# Side-chain requirements of a nanobody directed at TusB

The surface covered by the nanobody combined a helix bearing exposed aromatic and aliphatic side chains, a neighbouring strand near the C-terminus, and a border of acidic residues. It belonged to the bacterial sulfurtransferase complex subunit TusB.

Target sequence: MLHTINKSPFGSSSFETSARFLQPGDPILFIEDGVYAVQANNKFSVALTNILKNNQVYALVPDLNARGISEITDGVTSIEYEGFVELVEKHQVNSWL

Starting nanobody: QVQLVESGGGLVQAGGSLRLSCAASGSTIEFYFMGWYRQAPGKQRDFLAVIRDDGRTNYADSVKGRFTISRDNAKNTAYLQMNSLKVEDTAVYYCAAIDMSRQMRLYWGQGTQVTVSS

Predicted starting complex, target first:
């Protein structure tokens, strides 16, 4: 199951709610405003570090660039559109809208 | 569910141009990301271009400056303008759509052959 988060963690519970339902090995992908969760040294960095122990965490590069985010939490994988399509093709998607 | 049909492929000499079309039916593409991919024989499918529902575009480095993706939501169609074609652009070209307003389902067209001769 691929979990996608498109809302900012500062204005939505989507990230926090999705973290409660992650299974080991489920990838999580941040897109659009959701990429604010992966900015380095924010209040969600500890939660992300814990998730990274058992889950792959991705953020979409075009959305990071559009928001001026240059430093992301260690262990988060930044992906281009090619990687985004591969994740969507390989997984059933659960969008936390 | 959306169905995608590509057209406009064919044989073209190196340096030439082609315009591919991707006609959608079954759903409007208003909230879809539309993309183009290609696959040469014996190779993996390559990303070429995407246009988002808000009109923003991104391109693979291999085609920047030569290919232009566009969309016309009123005609329910996406386009790929291919200029300065090279023999290495020979491939089957696929349209793809991701429904960003739903479960992010990925849809593929059946492809159109582009052959660039030297």
């Amino acid at each position: 199951m691929l979990h996608t988060i498109n809302k900012s963690p500062f204005g939505s519970s989507s990230f926090e709610t999705s973290a409660r339902f992650l299974q080991p090995g489920d990838p999580i992908l941040f897109i659009e405003d959701g990429v604010y969760a992966v900015q380095a040294n924010n209040k969600f960095s500890v939660a992300l570090t814990n998730i990274l122990k058992n889950n792959q965490v991705y953020a979409l590069v075009p959305d990071l660039n559009a928001r001026g985010i240059s430093e992301i939490t260690d262990g988060v994988t930044s992906i281009e559109y090619e990687g985004f399509v591969e994740l969507v093709e390989k997984h059933q998607v659960n969008s936390w809208l | 569910q959306v169905q995608l049909v590509e057209s406009g492929g064919g044989l073209v000499q190196a340096g030439g141009s082609l315009r591919l079309s991707c006609a959608a039916s079954g759903s409007t593409i208003e909230f879809y990301f539309m993309g183009w991919y290609r696959q040469a024989p014996g190779k993996q499918r390559d990303f070429l271009a995407v246009i988002r529902d808000d009109g923003r575009t991104n391109y693979a480095d291999s085609v920047k400056g030569r290919f232009t993706i566009s969309r016309d939501n009123a005609k329910n169609t996406a386009y790929l303008q291919m200029n300065s074609l090279k023999v290495e652009d020979t491939a089957v070209y696929y349209c793809a759509a991701i429904d960003m307003s739903r479960q992010m389902r990925l849809y593929w067209g059946q492809g159109t052959q582009v052959t660039v001769s030297s």

All structures and effects on binding were computed, not measured, and however reasonable they seem, they remain predictions. Numbering is sequential along each chain and follows no antibody scheme. Target residues are marked TusB, and all others belong to the nanobody. Each mutant was made from and compared with the current lead, initially the starting nanobody.

## 1. Ile98→Lys and Gln103→Trp

In CDR3, Ile98 rested against TusB Phe84, while Gln103 only grazed TusB Val93. Replacing them with lysine and tryptophan was predicted to be severely damaging. No reliable binding arrangement emerged. A charge forced against a hydrophobic surface may have been responsible, but the two effects could not be separated.

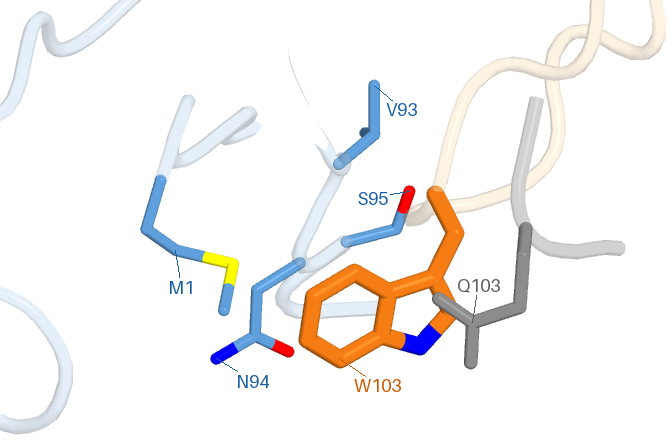
Gln103→Trp, laid onto the earlier pose, beside TusB Val93, Asn94 and Ser95, with the old side chain gray, the new one orange and target residues blue. Throughout, dashed lines are the polar contacts of just the one model drawn; the text counts only contacts that most of the models share.

## 2. Glu30→Ser and Phe33→Leu

Serine replaced Glu30, which had no stable target contact, and leucine replaced Phe33, which lay against TusB Tyr81 and Phe84. This CDR1 mutant was predicted to bind better and became the current lead. Ser30 remained uninvolved, Leu33 retained TusB Tyr81, and Ile98 now reached TusB Val88. Either a smaller side chain at the interface or less negative charge near an acidic target could have helped.

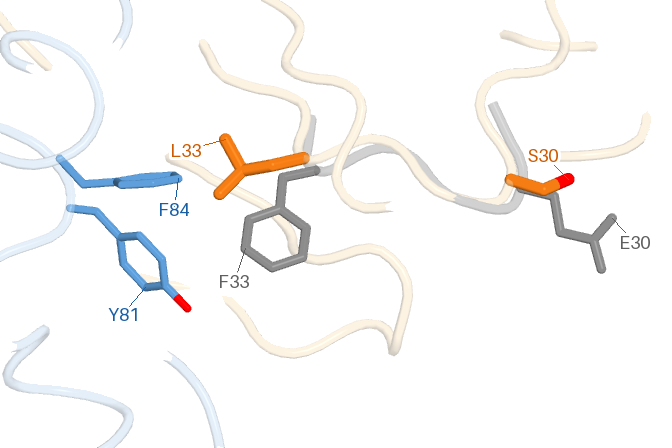
Phe33→Leu and Glu30→Ser, with TusB Tyr81 and Phe84.

## 3. Gln103→Asn and Leu106→Ala

Gln103, which brushed TusB Val93 and Ser95, was shortened to asparagine, and Leu106, which covered TusB Val85 and Glu89, to alanine. Predicted binding was far worse, and the complex could not be modelled with confidence. Loss of the leucine's hydrophobic surface was one possible cause, although either substitution could have been responsible.

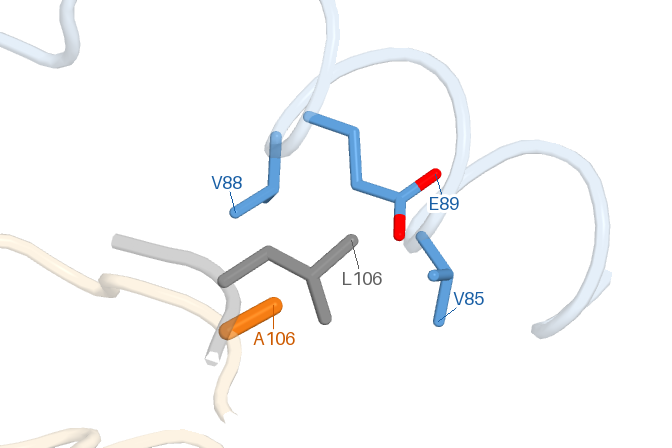
Leu106→Ala, with TusB Val85, Val88 and Glu89.

## 4. Tyr32→Leu and Met100→Arg

Tyr32, without a steady partner, became leucine, and Met100, which touched TusB Phe84, became arginine. The pair was predicted to be advantageous and was carried forward. Leu32 took up contact with TusB Phe84, Arg100 formed a salt bridge with TusB Glu32, and the backbones of Arg102 and TusB Ser95 became hydrogen-bonded. The mutant thus appeared to gain a charge pair while keeping the aromatic ring covered.

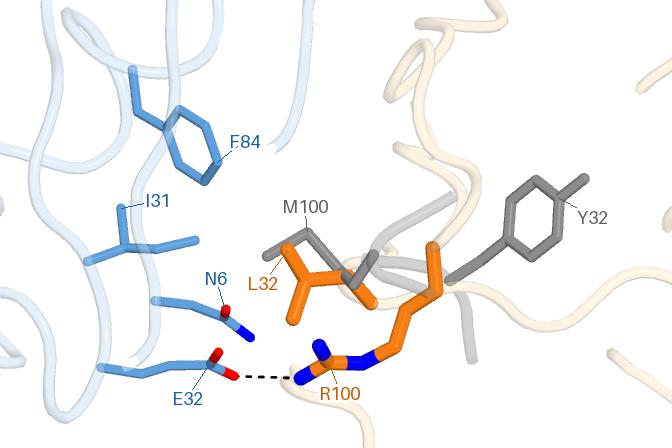
Met100→Arg and Tyr32→Leu, with TusB Asn6, Ile31, Glu32 and Phe84.

## 5. Leu33→Ile and Arg52→Pro

In the current lead, Leu33 contacted TusB Tyr81 and Phe84. Arg52, in CDR2, formed salt bridges with TusB Glu32 and Asp63 and both packed against and hydrogen-bonded to TusB Tyr81. With isoleucine and proline in their places, the mutant was predicted to bind far worse. Both new residues touched only TusB Tyr81, and despite some added packing elsewhere, Leu32 and Arg102 lost their recently gained contacts. Proline's restricted backbone or isoleucine's branching may have shifted the fit.

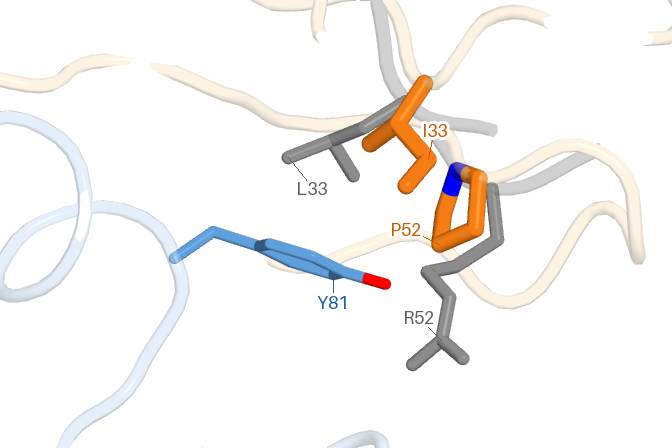
Arg52→Pro and Leu33→Ile beside TusB Tyr81, with the old binder laid onto the new pose.

## 6. Asn58→Asp

Asn58 of CDR2 lay against TusB Tyr81. Its conversion to aspartate was predicted to be advantageous, giving a new current lead. Asp58 kept that contact but placed a negative charge near TusB Glu80. Such proximity is normally unfavorable, so the contacts did not explain the gain.

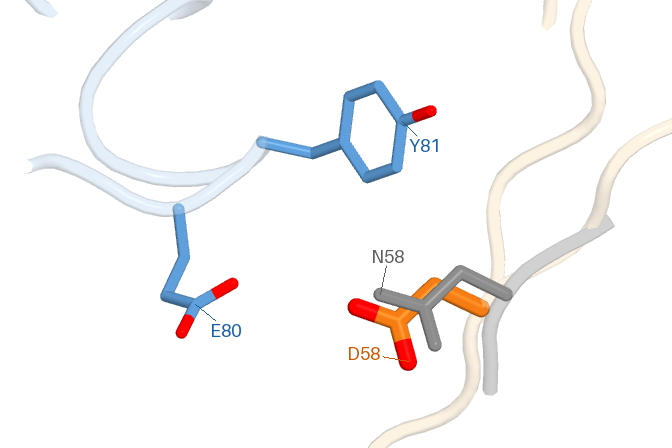
Asn58→Asp, with TusB Glu80 and Tyr81.

## 7. Arg52→Gln

Glutamine replaced Arg52, the partner of TusB Glu32, Asp63 and Tyr81. The substitution was predicted to be highly damaging. Gln52 kept a hydrogen bond to TusB Tyr81 but neither the packing nor the salt bridges, and CDR3 contacts rearranged. Its polar amide may have covered the tyrosine ring poorly while offering no compensating charge.

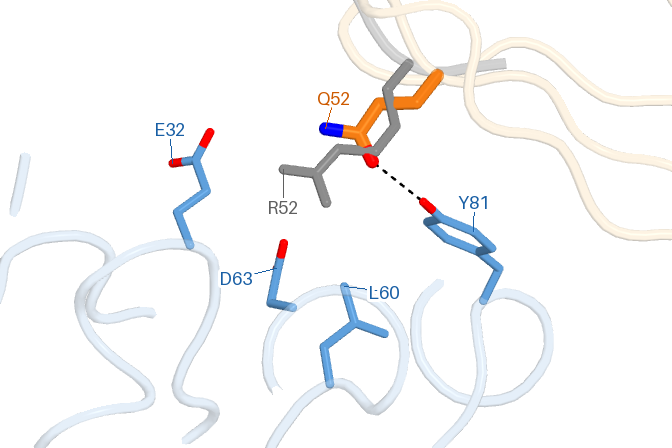
Arg52→Gln, with TusB Glu32, Leu60, Asp63 and Tyr81.

## 8. Leu32→Phe and Arg52→Lys

Leu32, on TusB Phe84, was enlarged to phenylalanine, while Arg52, engaging TusB Glu32, Asp63 and Tyr81, became lysine. This mutant was predicted to bind worse. Phe32 found no stable contact, Lys52 kept only the bridge to TusB Asp63, and Leu33 left TusB Phe84. The larger ring may have fitted poorly, although this mutant alone could not establish that.

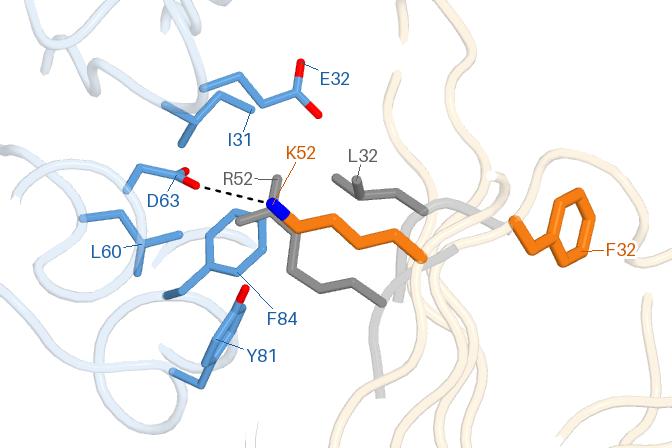
Arg52→Lys and Leu32→Phe, with TusB Glu32, Asp63, Tyr81 and Phe84.

## 9. Arg102→Val

Arg102 hydrogen-bonded to TusB Ser95 through both backbone and side chain. Valine was predicted to be tolerated, with no clear gain, and was not adopted. The backbone bonds survived and Ser101 added another to TusB Ser95, suggesting that this part of CDR3 relied chiefly on its main chain.

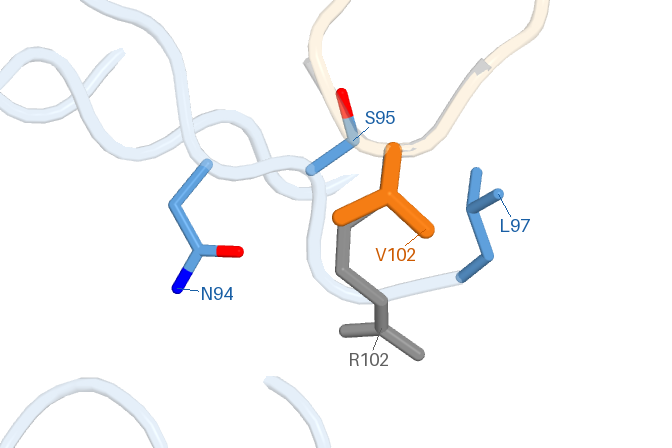
Arg102→Val, with TusB Asn94, Ser95 and Leu97.

## 10. Arg100→Met

Arg100, paired with TusB Glu32, was returned to methionine. Predicted binding became far worse. Met100 again touched TusB Phe84, but the salt bridge was gone. With Leu32 already covering that ring, a positive charge was apparently the more useful contribution.

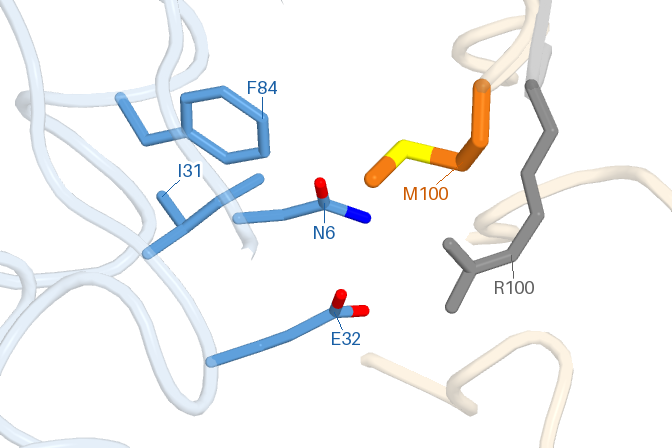
Arg100→Met, with TusB Asn6, Ile31, Glu32 and Phe84.

## 11. Leu32→Met

Exchanging Leu32, which rested on TusB Phe84, for methionine was predicted to be strongly damaging. Met32 made no lasting contact, Leu33 lost both aromatic partners, and Arg52 ceased packing against TusB Tyr81. Hydrophobicity alone therefore seemed insufficient, and leucine's branched shape may have helped to seat its neighbours.

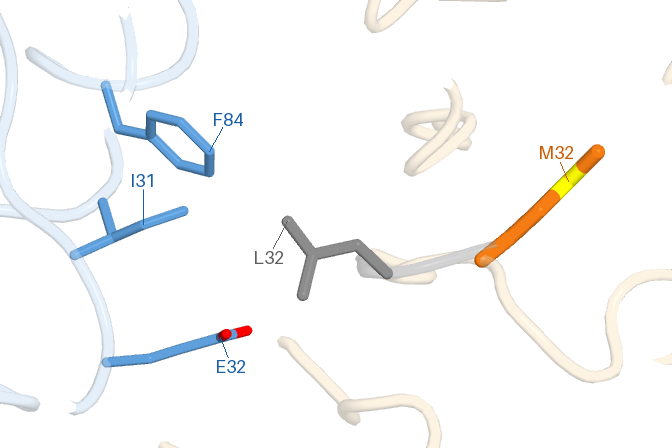
Leu32→Met, with TusB Ile31, Glu32 and Phe84.

## 12. Arg52→Lys

Lysine was introduced on its own in place of Arg52, which contacted TusB Glu32, Asp63 and Tyr81. The mutant was predicted to bind better and became the current lead. Lys52 packed against TusB Glu32 and Tyr81 and kept only the salt bridge to the former, so its slimmer chain may simply have fitted better. The result also implicated Phe32 in the decline of mutant 8.

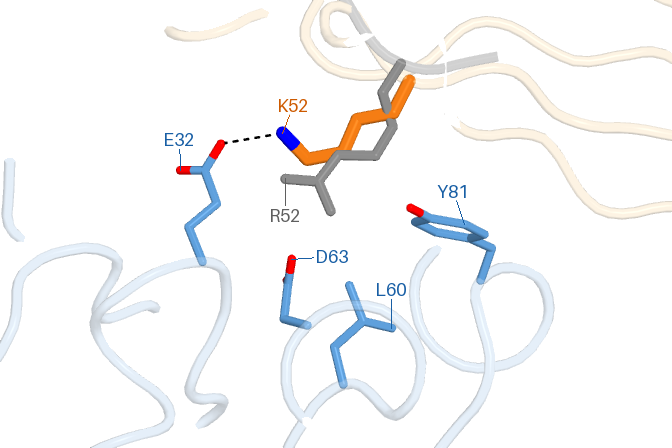
Arg52→Lys, with TusB Glu32, Leu60, Asp63 and Tyr81.

## 13. Lys52→Val

Valine replaced Lys52, which touched TusB Tyr81 and paired with TusB Glu32. Predicted binding was essentially unchanged, and lysine was retained. Val52 still lay against the tyrosine, while Arg56 gained a hydrogen bond to the backbone of TusB Pro62. The charge at position 52 thus appeared dispensable when a suitable nonpolar side chain met the ring.

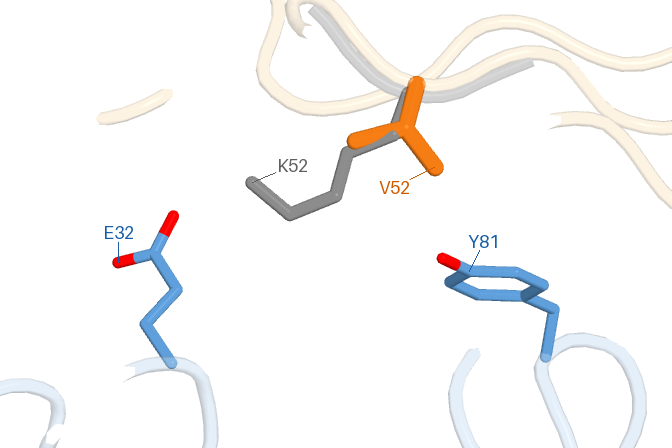
Lys52→Val, with TusB Glu32 and Tyr81.

## 14. Gln103→Asn

Gln103 made only marginal contact with TusB Val93. Shortening it to asparagine was predicted to be severely damaging. Asn103 hydrogen-bonded to the backbone of TusB Ser95, while Arg102 lost its backbone pairing there and Met104 left TusB Thr4 and Phe84. The new bond may have pulled CDR3 out of position. The loss in mutant 3 therefore could not be assigned to Leu106→Ala.

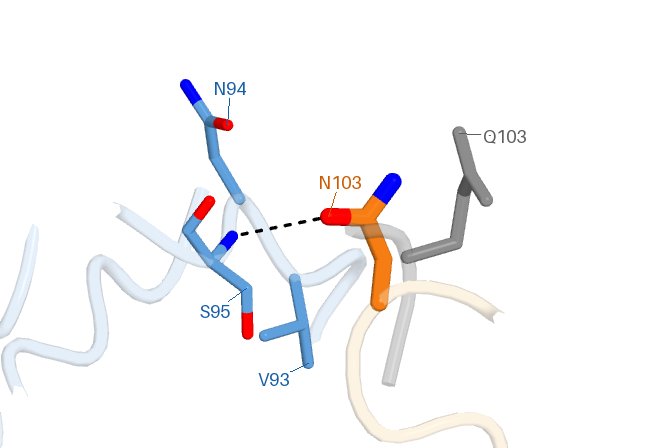
Gln103→Asn, with TusB Val93, Asn94 and Ser95.

## 15. Leu32→Ala

When Leu32, the neighbour of TusB Phe84, was trimmed to alanine, the mutant was predicted to bind far worse. Ala32 had no steady contact, and TusB Glu32 lost both its packing with Lys52 and its bridge to Arg100. Leucine again appeared to support the interactions around it.

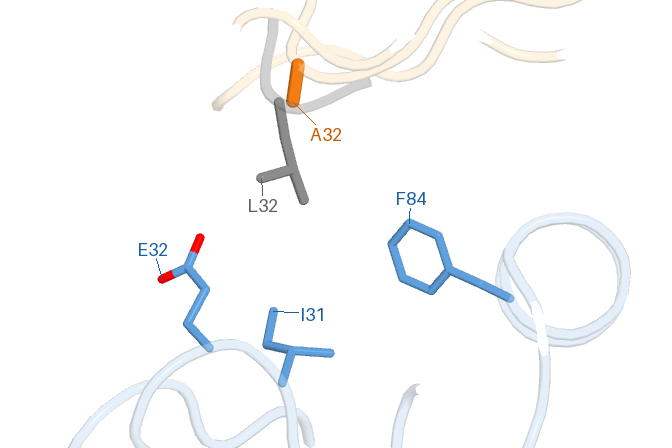
Leu32→Ala, with TusB Ile31, Glu32 and Phe84.

## 16. Lys52→Glu and Ser101→Met

Glutamate replaced Lys52, which engaged TusB Glu32 and Tyr81, and methionine replaced Ser101, which skimmed TusB Ser95 and Leu97. The combination was predicted to be highly damaging and yielded no dependable model of the complex. Repulsion from TusB Glu32 was a plausible cause, although the methionine may have contributed.

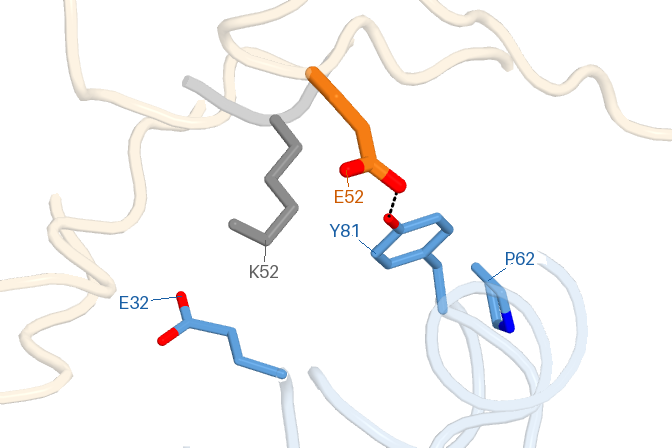
Lys52→Glu, with TusB Glu32, Pro62 and Tyr81.

## 17. Gln103→Tyr

Gln103, at the fringe of TusB Val93, was changed to tyrosine. The substitution was predicted to be tolerated but brought no clear benefit, so the current lead stood. Tyr103 made the same faint contact, suggesting that there was room for bulk provided the loop was undisturbed.

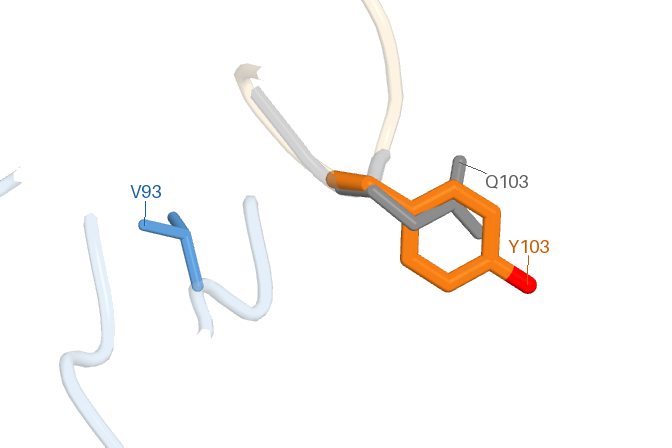
Gln103→Tyr, with TusB Val93.

## 18. Asp58→Leu and Ile98→Phe

Asp58, against TusB Tyr81 and near TusB Glu80, became leucine, and Ile98, nestled among TusB Phe84, Val85 and Val88, became phenylalanine. Binding was predicted to be far worse, and the nanobody could not be placed reliably. An aromatic ring may have crowded the helix, but neither substitution was examined alone.

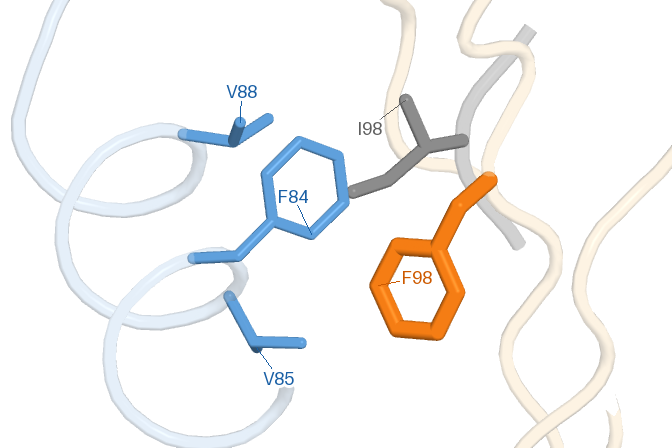
Ile98→Phe, with TusB Phe84, Val85 and Val88.

## The final design and the preferences of TusB

The best design was mutant 12, carrying Glu30→Ser, Tyr32→Leu, Phe33→Leu, Arg52→Lys, Asn58→Asp and Met100→Arg. It was predicted to bind far better than the starting nanobody, and its interface was modelled with confidence.

Final nanobody: QVQLVESGGGLVQAGGSLRLSCAASGSTISFLLMGWYRQAPGKQRDFLAVIKDDGRTDYADSVKGRFTISRDNAKNTAYLQMNSLKVEDTAVYYCAAIDRSRQMRLYWGQGTQVTVSS

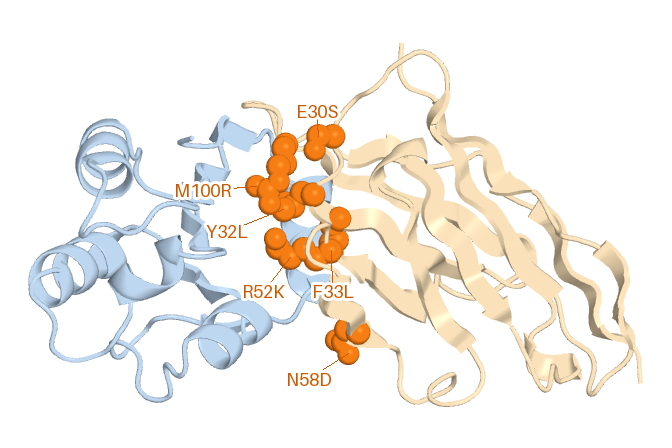
The final complex, with TusB pale blue, the nanobody pale orange and the side chains that differ from the start as orange spheres.

The predictions favored an aliphatic core over TusB Tyr81, Phe84, Val85 and Val88, supplied by Leu32, Leu33, Val50, Ile98, Met104 and Leu106. Position 32 preferred leucine to alanine, methionine or phenylalanine. At the acidic border, arginine was favored at position 100, facing TusB Glu32, while lysine or valine at position 52 covered TusB Tyr81. Aspartate was preferred to asparagine at position 58 for unexplained reasons. Framework residues Arg45 and Trp108 engaged TusB Glu89 but were never varied. Backbone pairing with TusB Ser95 accommodated arginine or valine at position 102, and position 103 accepted glutamine or tyrosine.

The predictions argued against glutamine at position 52, methionine at 100 and asparagine at 103. Proline or glutamate at 52, lysine or phenylalanine at 98 and alanine at 106 also warranted caution, although that evidence came only from double mutants.